Researcher: The target is tRNA-specific adenosine deaminase, with this sequence: MSAPEPPPSSPGLPSSGLSSSEPAGQDAAARDLHWMRHALALAARAEREHDEIPVGAVLVDAEGRIVGEGWNRNIGDHDPSAHAEIVAMRAGGRALGNHRLVGCTLYVTLEPCAMCAMAAIHARLARVVYAAADPKTGAAGSVFDLIADPRHNHRVAVTGGVLADEAGTMLTNYFRRKRGKPPL

The starting minibinder is: GAHERILARIKALASRITFLNFREDRALYQIDQAKKEIGEIQRGAPKVAYMTPGLKREEIRNLRAEIRQNRREFREASRERRQVERAKRRAESQ

Computed backbone of the complex, before any changes:
Amino acid sequence: MSAPEPPPSSPGLPSSGLSSSEPAGQDAAARDLHWMRHALALAARAEREHDEIPVGAVLVDAEGRIVGEGWNRNIGDHDPSAHAEIVAMRAGGRALGNHRLVGCTLYVTLEPCAMCAMAAIHARLARVVYAAADPKTGAAGSVFDLIADPRHNHRVAVTGGVLADEAGTMLTNYFRRKRGKPPL
Amino acid sequence: GAHERILARIKALASRITFLNFREDRALYQIDQAKKEIGEIQRGAPKVAYMTPGLKREEIRNLRAEIRQNRREFREASRERRQVERAKRRAESQ
């Protein structure tokens, strides 16, 4: 599977005629957009300030508080494991004083690879939300479906495609700029 | 209605084009990086000084294979993107 099916732009969510007692699903979608925009801002900062591939991540607890932020730091840190997700989860571990990040949701602008997928399992995250699918290394459905493997002793919920176009365009323009090409 | 279905299809095709652009431009970037790395090995840059001559030859072979793989990936994505762009233009004329 090269990419997750995009959700229809459909109002499969309750229509505009529904009462003010909308279920948490509407709130969840708005929260996911909010936090993915935050992750995209971190991604832009990684490119602007550190000349890194623009991938950003934010870790949010069950009460909606940021407990960790990260952006790609492989090149600058000379660290092949310093992906945005790993940086965010390390920060979350320090903030919570715990190697488990129970109840937290990780938002990341690019589908996590196998390393980051397993880190999310070890961290006991509640959810991972990603923007752009990664057909080369994605481990949340594109190349592997590692997060959802029933053999794990912990289940992480996965949502993909949140602001996927924005994330994909940011990555495209970074790769173009590094080749001396104008942005799209 | 029919209008809404056409607009939704146009939006889906545009999103597919965005995804294919990402795939294409990453492949081209990775080709350039692999070529840069070959050059660094061939000129003996400090960051490859730890490598024996045998390791250098093996890594150059690996980088050349990576270039070939990325050229294939670029061609596949580019072919699909052109098909999707044609489909999007057809939908836009409706």
């Amino acid at each position: 599977m090269s990419a997750p099916e995009p959700p229809p732009s459909s109002p499969g969510l309750p229509s505009s005629g529904l009462s003010s007692s909308e279920p948490a699903g509407q709130d969840a979608a708005a929260r996911d957009l909010h936090w993915m925009r935050h992750a995209l801002a971190l991604a832009a900062r990684a490119e602007r300030e550190h000349d890194e591939i623009p991938v950003g991540a934010v870790l949010v607890d069950a009460e909606g508080r940021i407990v960790g932020e990260g952006w790609n730091r492989n090149i600058g840190d000379h660290d092949p494991s310093a992906h945005a997700e790993i940086v965010a989860m390390r920060a979350g571990g320090r903030a919570l004083g715990n190697h488990r990040l129970v109840g937290c949701t990780l938002y990341v602008t690019l589908e996590p690879c196998a390393m980051c997928a397993m880190a999310a399992i070890h961290a006991r995250l509640a959810r991972v939300v990603y923007a752009a699918a990664d057909p080369k290394t994605g481990a949340a459905g594109s190349v592997f479906d590692l997060i959802a493997d029933p053999r794990h002793n912990h289940r992480v919920a996965v949502t993909g495609g949140v602001l996927a176009d924005e994330a994909g365009t940011m990555l495209t323009n970074y790769f173009r700029r590094k080749r001396g090409k104008p942005p799209l | 209605g029919a209008h809404e279905r056409i607009l939704a299809r146009i939006k889906a095709l545009a999103s597919r084009i965005t995804f294919l652009n990402f795939r294409e431009d990453r492949a081209l970037y990775q080709i350039d990086q692999a070529k840069k790395e070959i050059g660094e090995i061939q000129r003996g840059a400090p960051k490859v000084a730890y490598m024996t001559p045998g390791l250098k030859r093996e890594e150059i072979r690996n980088l050349r294979a990576e270039i070939r793989q990325n050229r294939r990936e670029f061609r596949e994505a580019s072919r699909e993107r052109r098909q999707v762009e044609r489909a999007k233009r057809r939908a836009e004329s409706q």

Modeller: Every structure and outcome here comes from a model's prediction, and none from a laboratory measurement.

Researcher: The first trial makes T18D and Q30Y. The binder's Thr18 rests against the target's Asp165, and its Gln30 hydrogen-bonds to the target's Lys136. What happens?

Modeller: The pair ranks far worse, with no reliable pose. Asp18 might repel Asp165, and tyrosine might fit poorly beside Lys136, but their effects cannot be separated.

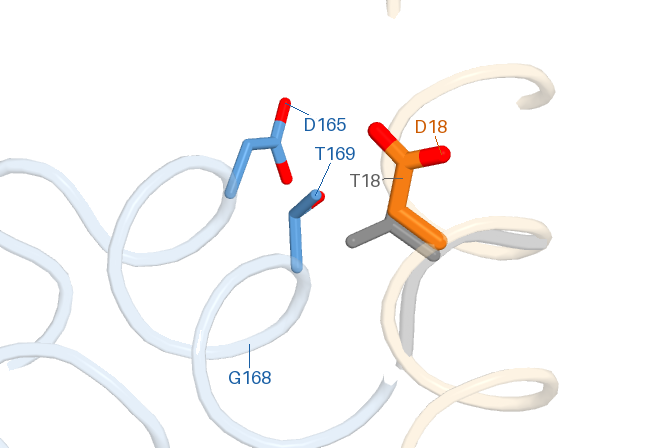
T18D overlaid on the template's pose near Asp165, Gly168 and Thr169, with old side chains gray, new ones orange and target residues blue throughout the close-ups. Throughout, dashed lines are the polar contacts of just the one model drawn; some don't hold up in repeat predictions, and the text doesn't count them.

Researcher: What about N21R with Q30R? Asn21 touches the target's Leu184, and Gln30 has that bond to Lys136.

Modeller: They are expected to hurt badly, and the binder cannot be placed with confidence. Both add positive charge facing a target surface rich in lysine and arginine, so repulsion is plausible.

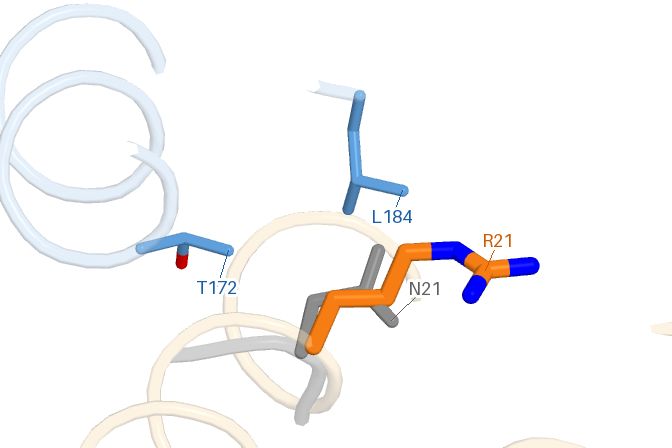
N21R overlaid on the template's pose, with the target's Thr172 and Leu184.

Researcher: Next come D25E and Y50H. Asp25 lies against the target's Thr172 and Arg176 and forms salt bridges with Arg176 and Arg179. Tyr50, in a binder loop, has no lasting target contact.

Modeller: This design ranks better and becomes the template. Glu25 keeps the same partners, and His50 makes no stable contact either. Glutamate's extra reach may suit the arginines, but the contacts do not explain the gain, and either mutation could contribute.

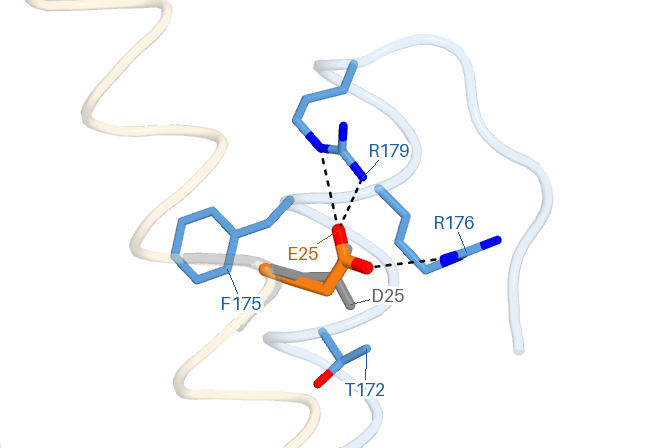
D25E with the target's Thr172, Phe175, Arg176 and Arg179.

Researcher: And N21D with D32F? Asn21 meets the target's Leu184, while Asp32 only grazes its Arg179.

Modeller: The ranking is about level, so the template stays. Asp21 still touches Leu184, and Phe32 settles against Arg179. These positions seem to allow some variety.

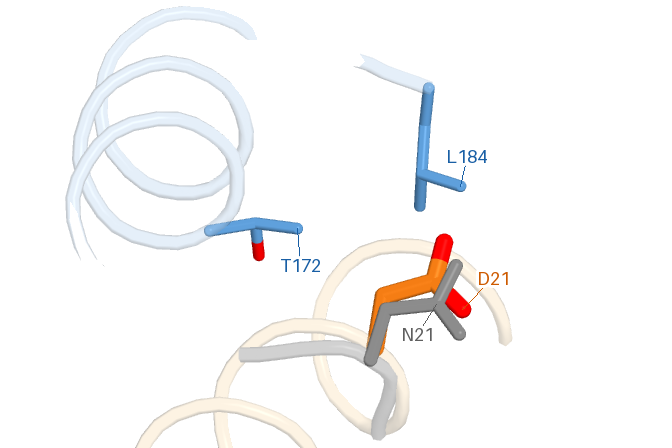
N21D beside the target's Thr172 and Leu184.

Researcher: Take T18N, E25W and N70E together. Thr18 contacts the target's Asp165, Glu25 pairs with its two arginines, and Asn70, on the binder's second helix, hydrogen-bonds to Lys136.

Modeller: The result is far inferior by the score. Yet Asn18 gains hydrogen bonds to the target's Thr169 and Asp165 backbone, Glu70 forms a salt bridge with Lys136, and Trp25 spreads over Thr172, Arg176, Arg179 and Lys181. Losing Glu25's salt bridges may outweigh all this, though no mutation is isolated.

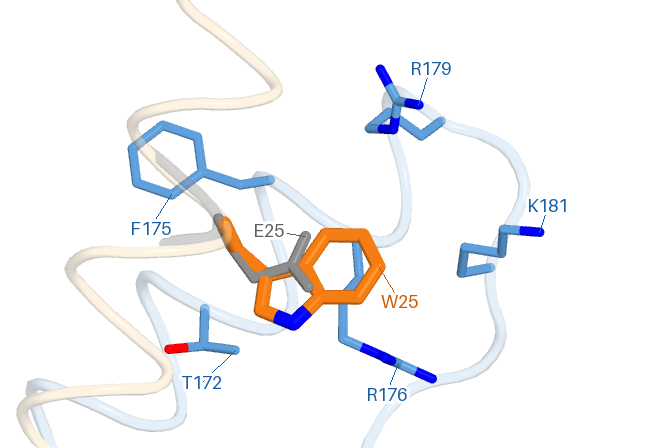
E25W among the target's Thr172, Phe175, Arg176, Arg179 and Lys181.

Researcher: How do R23Q and L28E fare? Arg23 leans on the target's Pro135, and Leu28 on its Arg179.

Modeller: They make little difference and are not kept. Gln23 still touches Pro135, suggesting that this contact needs no charge. Glu28 adds a salt bridge to Arg179, and the binder's Glu25 and Asp32 gain bridges to Lys181 and Arg179, without any net benefit.

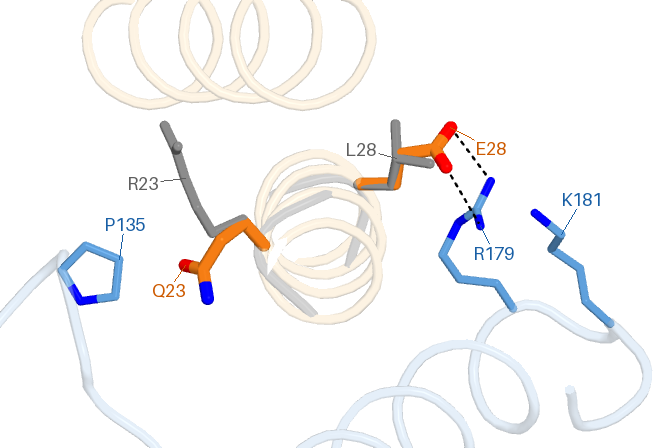
L28E and R23Q with the target's Pro135, Arg179 and Lys181.

Researcher: Now S15N and L28S. Ser15 hydrogen-bonds to the target's Asp165, and Leu28 lies along its Arg179.

Modeller: This variant ranks much worse. Asn15 touches Asp165 but loses the hydrogen bond, while the smaller Ser28 still reaches Arg179. The missing bond could matter, as could serine's weaker preference for a helix.

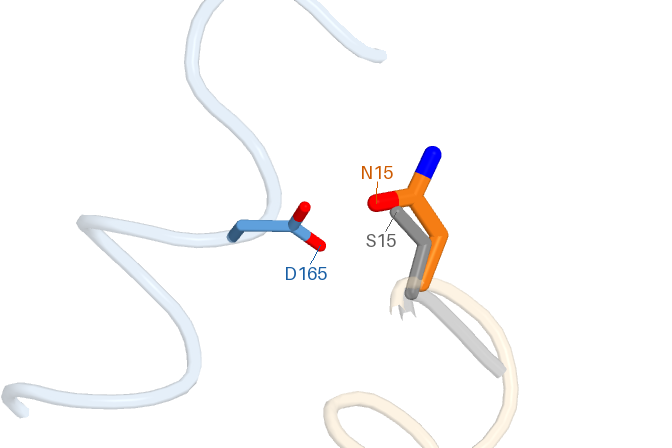
S15N next to the target's Asp165.

Researcher: What of N21D, E25K and L28K? The original residues meet the target's Leu184, its Thr172 and arginine pair, and its Arg179, respectively.

Modeller: Together they are expected to hurt severely, and no trustworthy pose emerges. N21D appears in an earlier neutral trial, so suspicion falls on the lysines, which would bring positive charge up to Arg176 and Arg179.

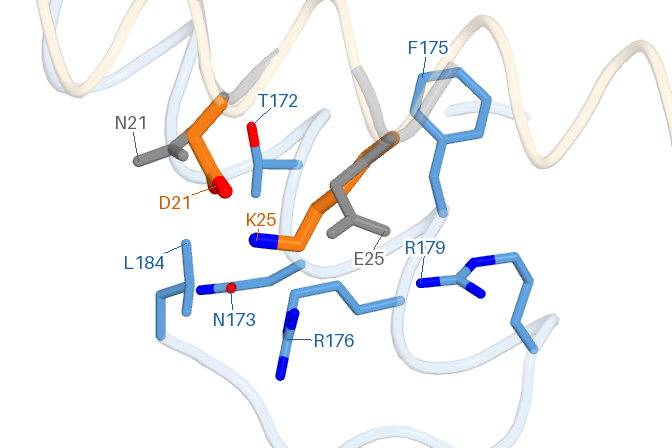
E25K and N21D overlaid on the template's pose, near the target's Thr172, Arg176, Arg179 and Leu184.

Researcher: Consider F22L with R23T. Phe22 nestles against the target's Leu110, Leu171 and Phe175, with a backbone hydrogen bond to Thr172. Arg23 touches Pro135.

Modeller: That design is inferior by the score. Leu22 loses Leu110 while keeping the other contacts, and Thr23 still meets Pro135. Leucine probably fills this hydrophobic patch less fully, although threonine, an indifferent helix former, may share the cost.

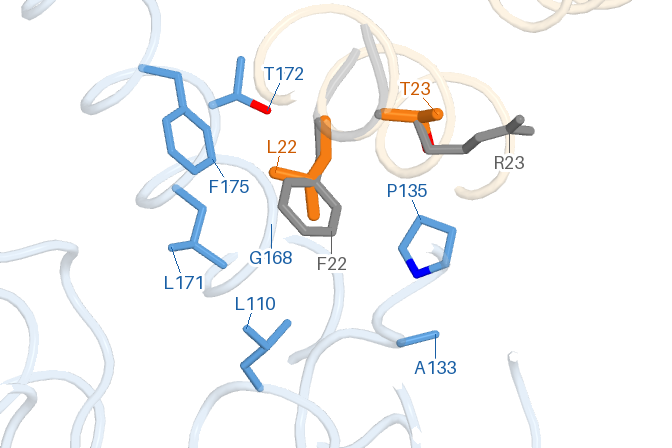
F22L and R23T with target residues including Leu110, Pro135, Leu171 and Phe175.

Researcher: Then there are L7Q, T18I and Q33E. Thr18 sits against the target's Asp165, while Leu7 and Gln33 make no persistent target contact.

Modeller: The combination is superior by the score and becomes the template, carrying Glu25 and His50 along. Ile18 touches both Asp165 and Gly168, whereas Gln7 and Glu33 find no steady partner. Glycine leaves a helix surface open, which a larger nonpolar side chain may cover well, but the gain belongs to the three mutations jointly.

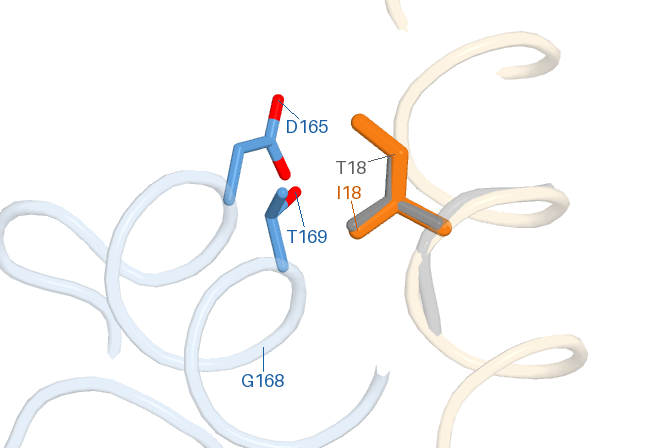
T18I with the target's Asp165, Gly168 and Thr169.

Researcher: How about F19Y, E25R and D32A? Phe19 covers the target's Ala133 and Pro135, Glu25 bridges to its arginines, and Asp32 just brushes Arg179.

Modeller: They rank far worse, leaving the pose uncertain. Arg25 would turn attraction to Arg176 and Arg179 into repulsion. That is a likely cause, though Tyr19's added hydroxyl and the loss of the acid at 32 may contribute.

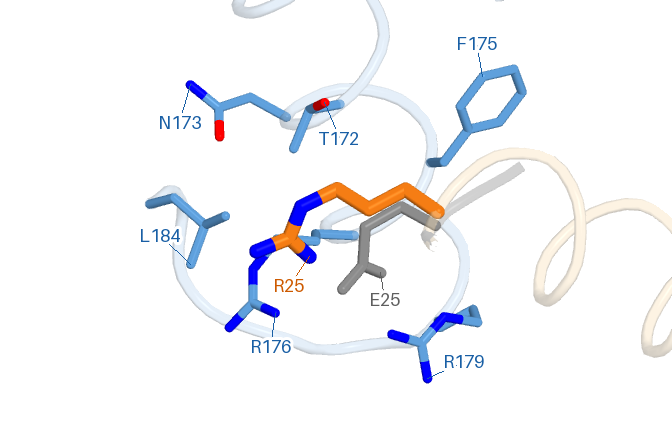
E25R overlaid on the template's pose, near the target's Thr172, Phe175, Arg176 and Arg179.

Researcher: F22Y and Y29F add one hydroxyl and remove another. Phe22 occupies the target's hydrophobic patch, and Tyr29 rests on its Phe175 and Lys178.

Modeller: The exchange is expected to hurt. Phe29 keeps both partners, while Tyr22 picks up Pro135 and loses Leu110. Both substitutions at 22 give up Leu110, which suggests that phenylalanine fits this patch best, though neither appears alone.

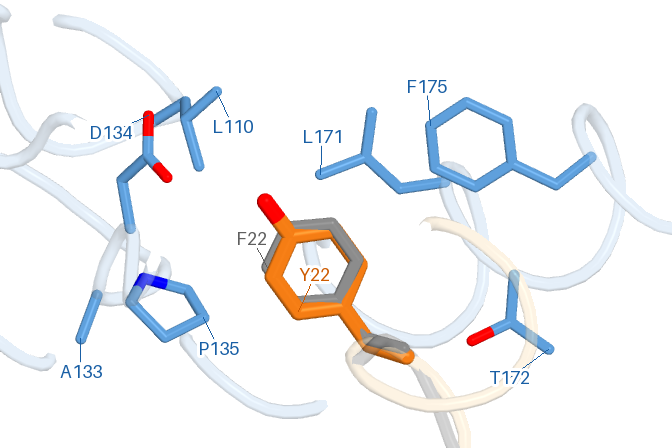
F22Y with target residues including Leu110, Pro135, Leu171 and Phe175.

Researcher: What if the mutations are E25R and L28K? Glu25 pairs with the target's Arg176 and Arg179, and Leu28 also touches Arg179.

Modeller: By the score this is greatly inferior, and it yields no dependable pose. Every variant with a positive residue at 25 fares this way, consistent with repulsion from the target's arginines. Lys28 may compound it.

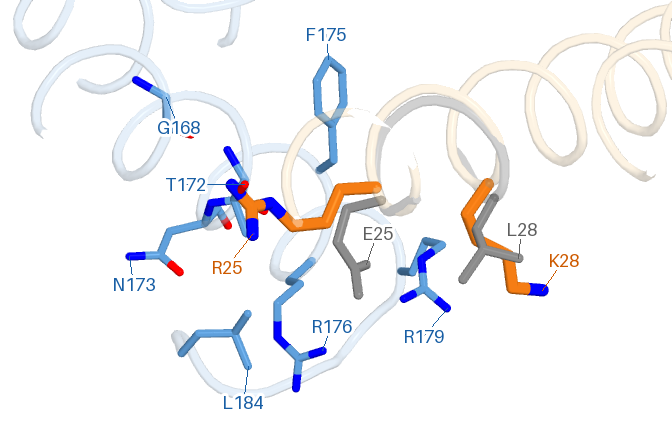
E25R and L28K overlaid on the template's pose, near the target's Thr172, Arg176 and Arg179.

Researcher: And R26Y with D32P? Arg26 forms a salt bridge with the target's Asp134 and lies against Lys136 and Phe175. Asp32 hardly reaches Arg179.

Modeller: These rank worse. Tyr26 keeps Lys136 and Phe175 but cannot make the salt bridge, and Pro32 has no steady contact. Proline also tends to disrupt helices, so either mutation could be responsible.

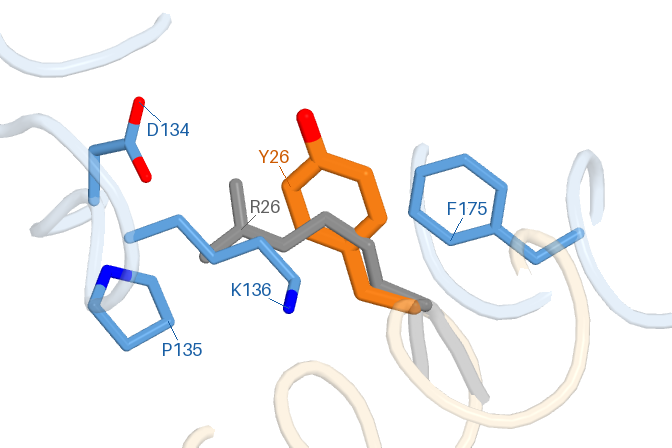
R26Y with the target's Asp134, Pro135, Lys136 and Phe175.

Researcher: Take E25D, L28E and Q30E. Glu25 bridges to the target's two arginines, Leu28 touches Arg179, and Gln30 hydrogen-bonds to Lys136.

Modeller: The ranking is essentially unchanged, and the template stands. Asp25 keeps its bridge to Arg176 but loses Arg179. Glu28 pairs with Arg179 and Lys181, and Glu30 with Lys136. The new bridges may offset the lost one, but extra acids again bring no overall gain.

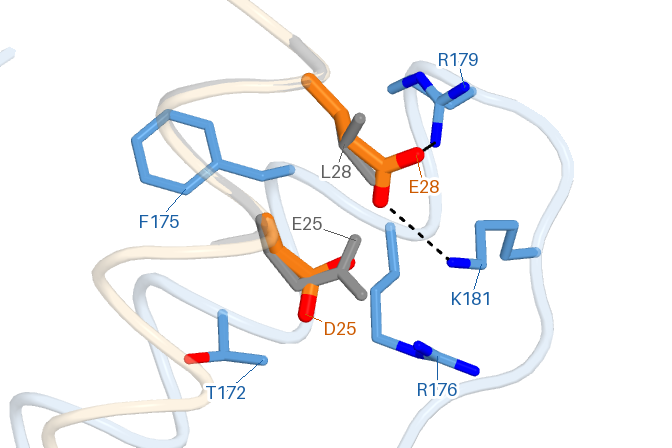
E25D and L28E with the target's Thr172, Phe175, Arg176, Arg179 and Lys181.

Researcher: Which design is best overall?

Modeller: The one carrying L7Q, T18I, D25E, Q33E and Y50H, which ranks better than the start and has a confidently predicted interface: GAHERIQARIKALASRIIFLNFREERALYQIDEAKKEIGEIQRGAPKVAHMTPGLKREEIRNLRAEIRQNRREFREASRERRQVERAKRRAESQ

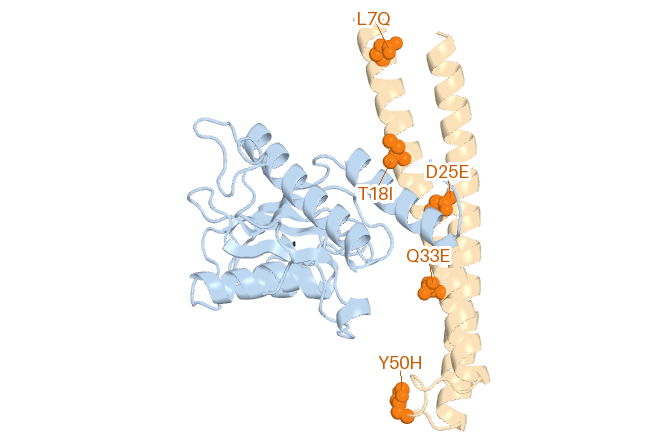
The whole final complex, with the target pale blue, the binder pale orange and side chains that differ from the start as orange spheres.

Researcher: What does this target want from a binder?

Modeller: The predictions favor one helix carrying most of the interface, with Phe22 against the target's Leu110, Leu171 and Phe175. The binder's Phe19 covers Ala133 and Pro135, its Tyr29 meets Phe175 and Lys178, and its Ile18 lies over Asp165 and Gly168.

Around these, they favor matched polar partners: an acid at binder position 25 for Arg176 and Arg179, Arg26 for Asp134, Ser15 for Asp165, and Gln30 and Asn70 for Lys136. Binder positions 21, 23, 28, 30 and 32 accept some substitutions, though additional salt bridges do not guarantee a better ranking.

They disfavor positive charge at 25, and probably at 28 and 30, as well as tryptophan at 25, leucine or tyrosine at 22, and proline within the helix. Since every trial combines mutations, each single-position preference remains an inference.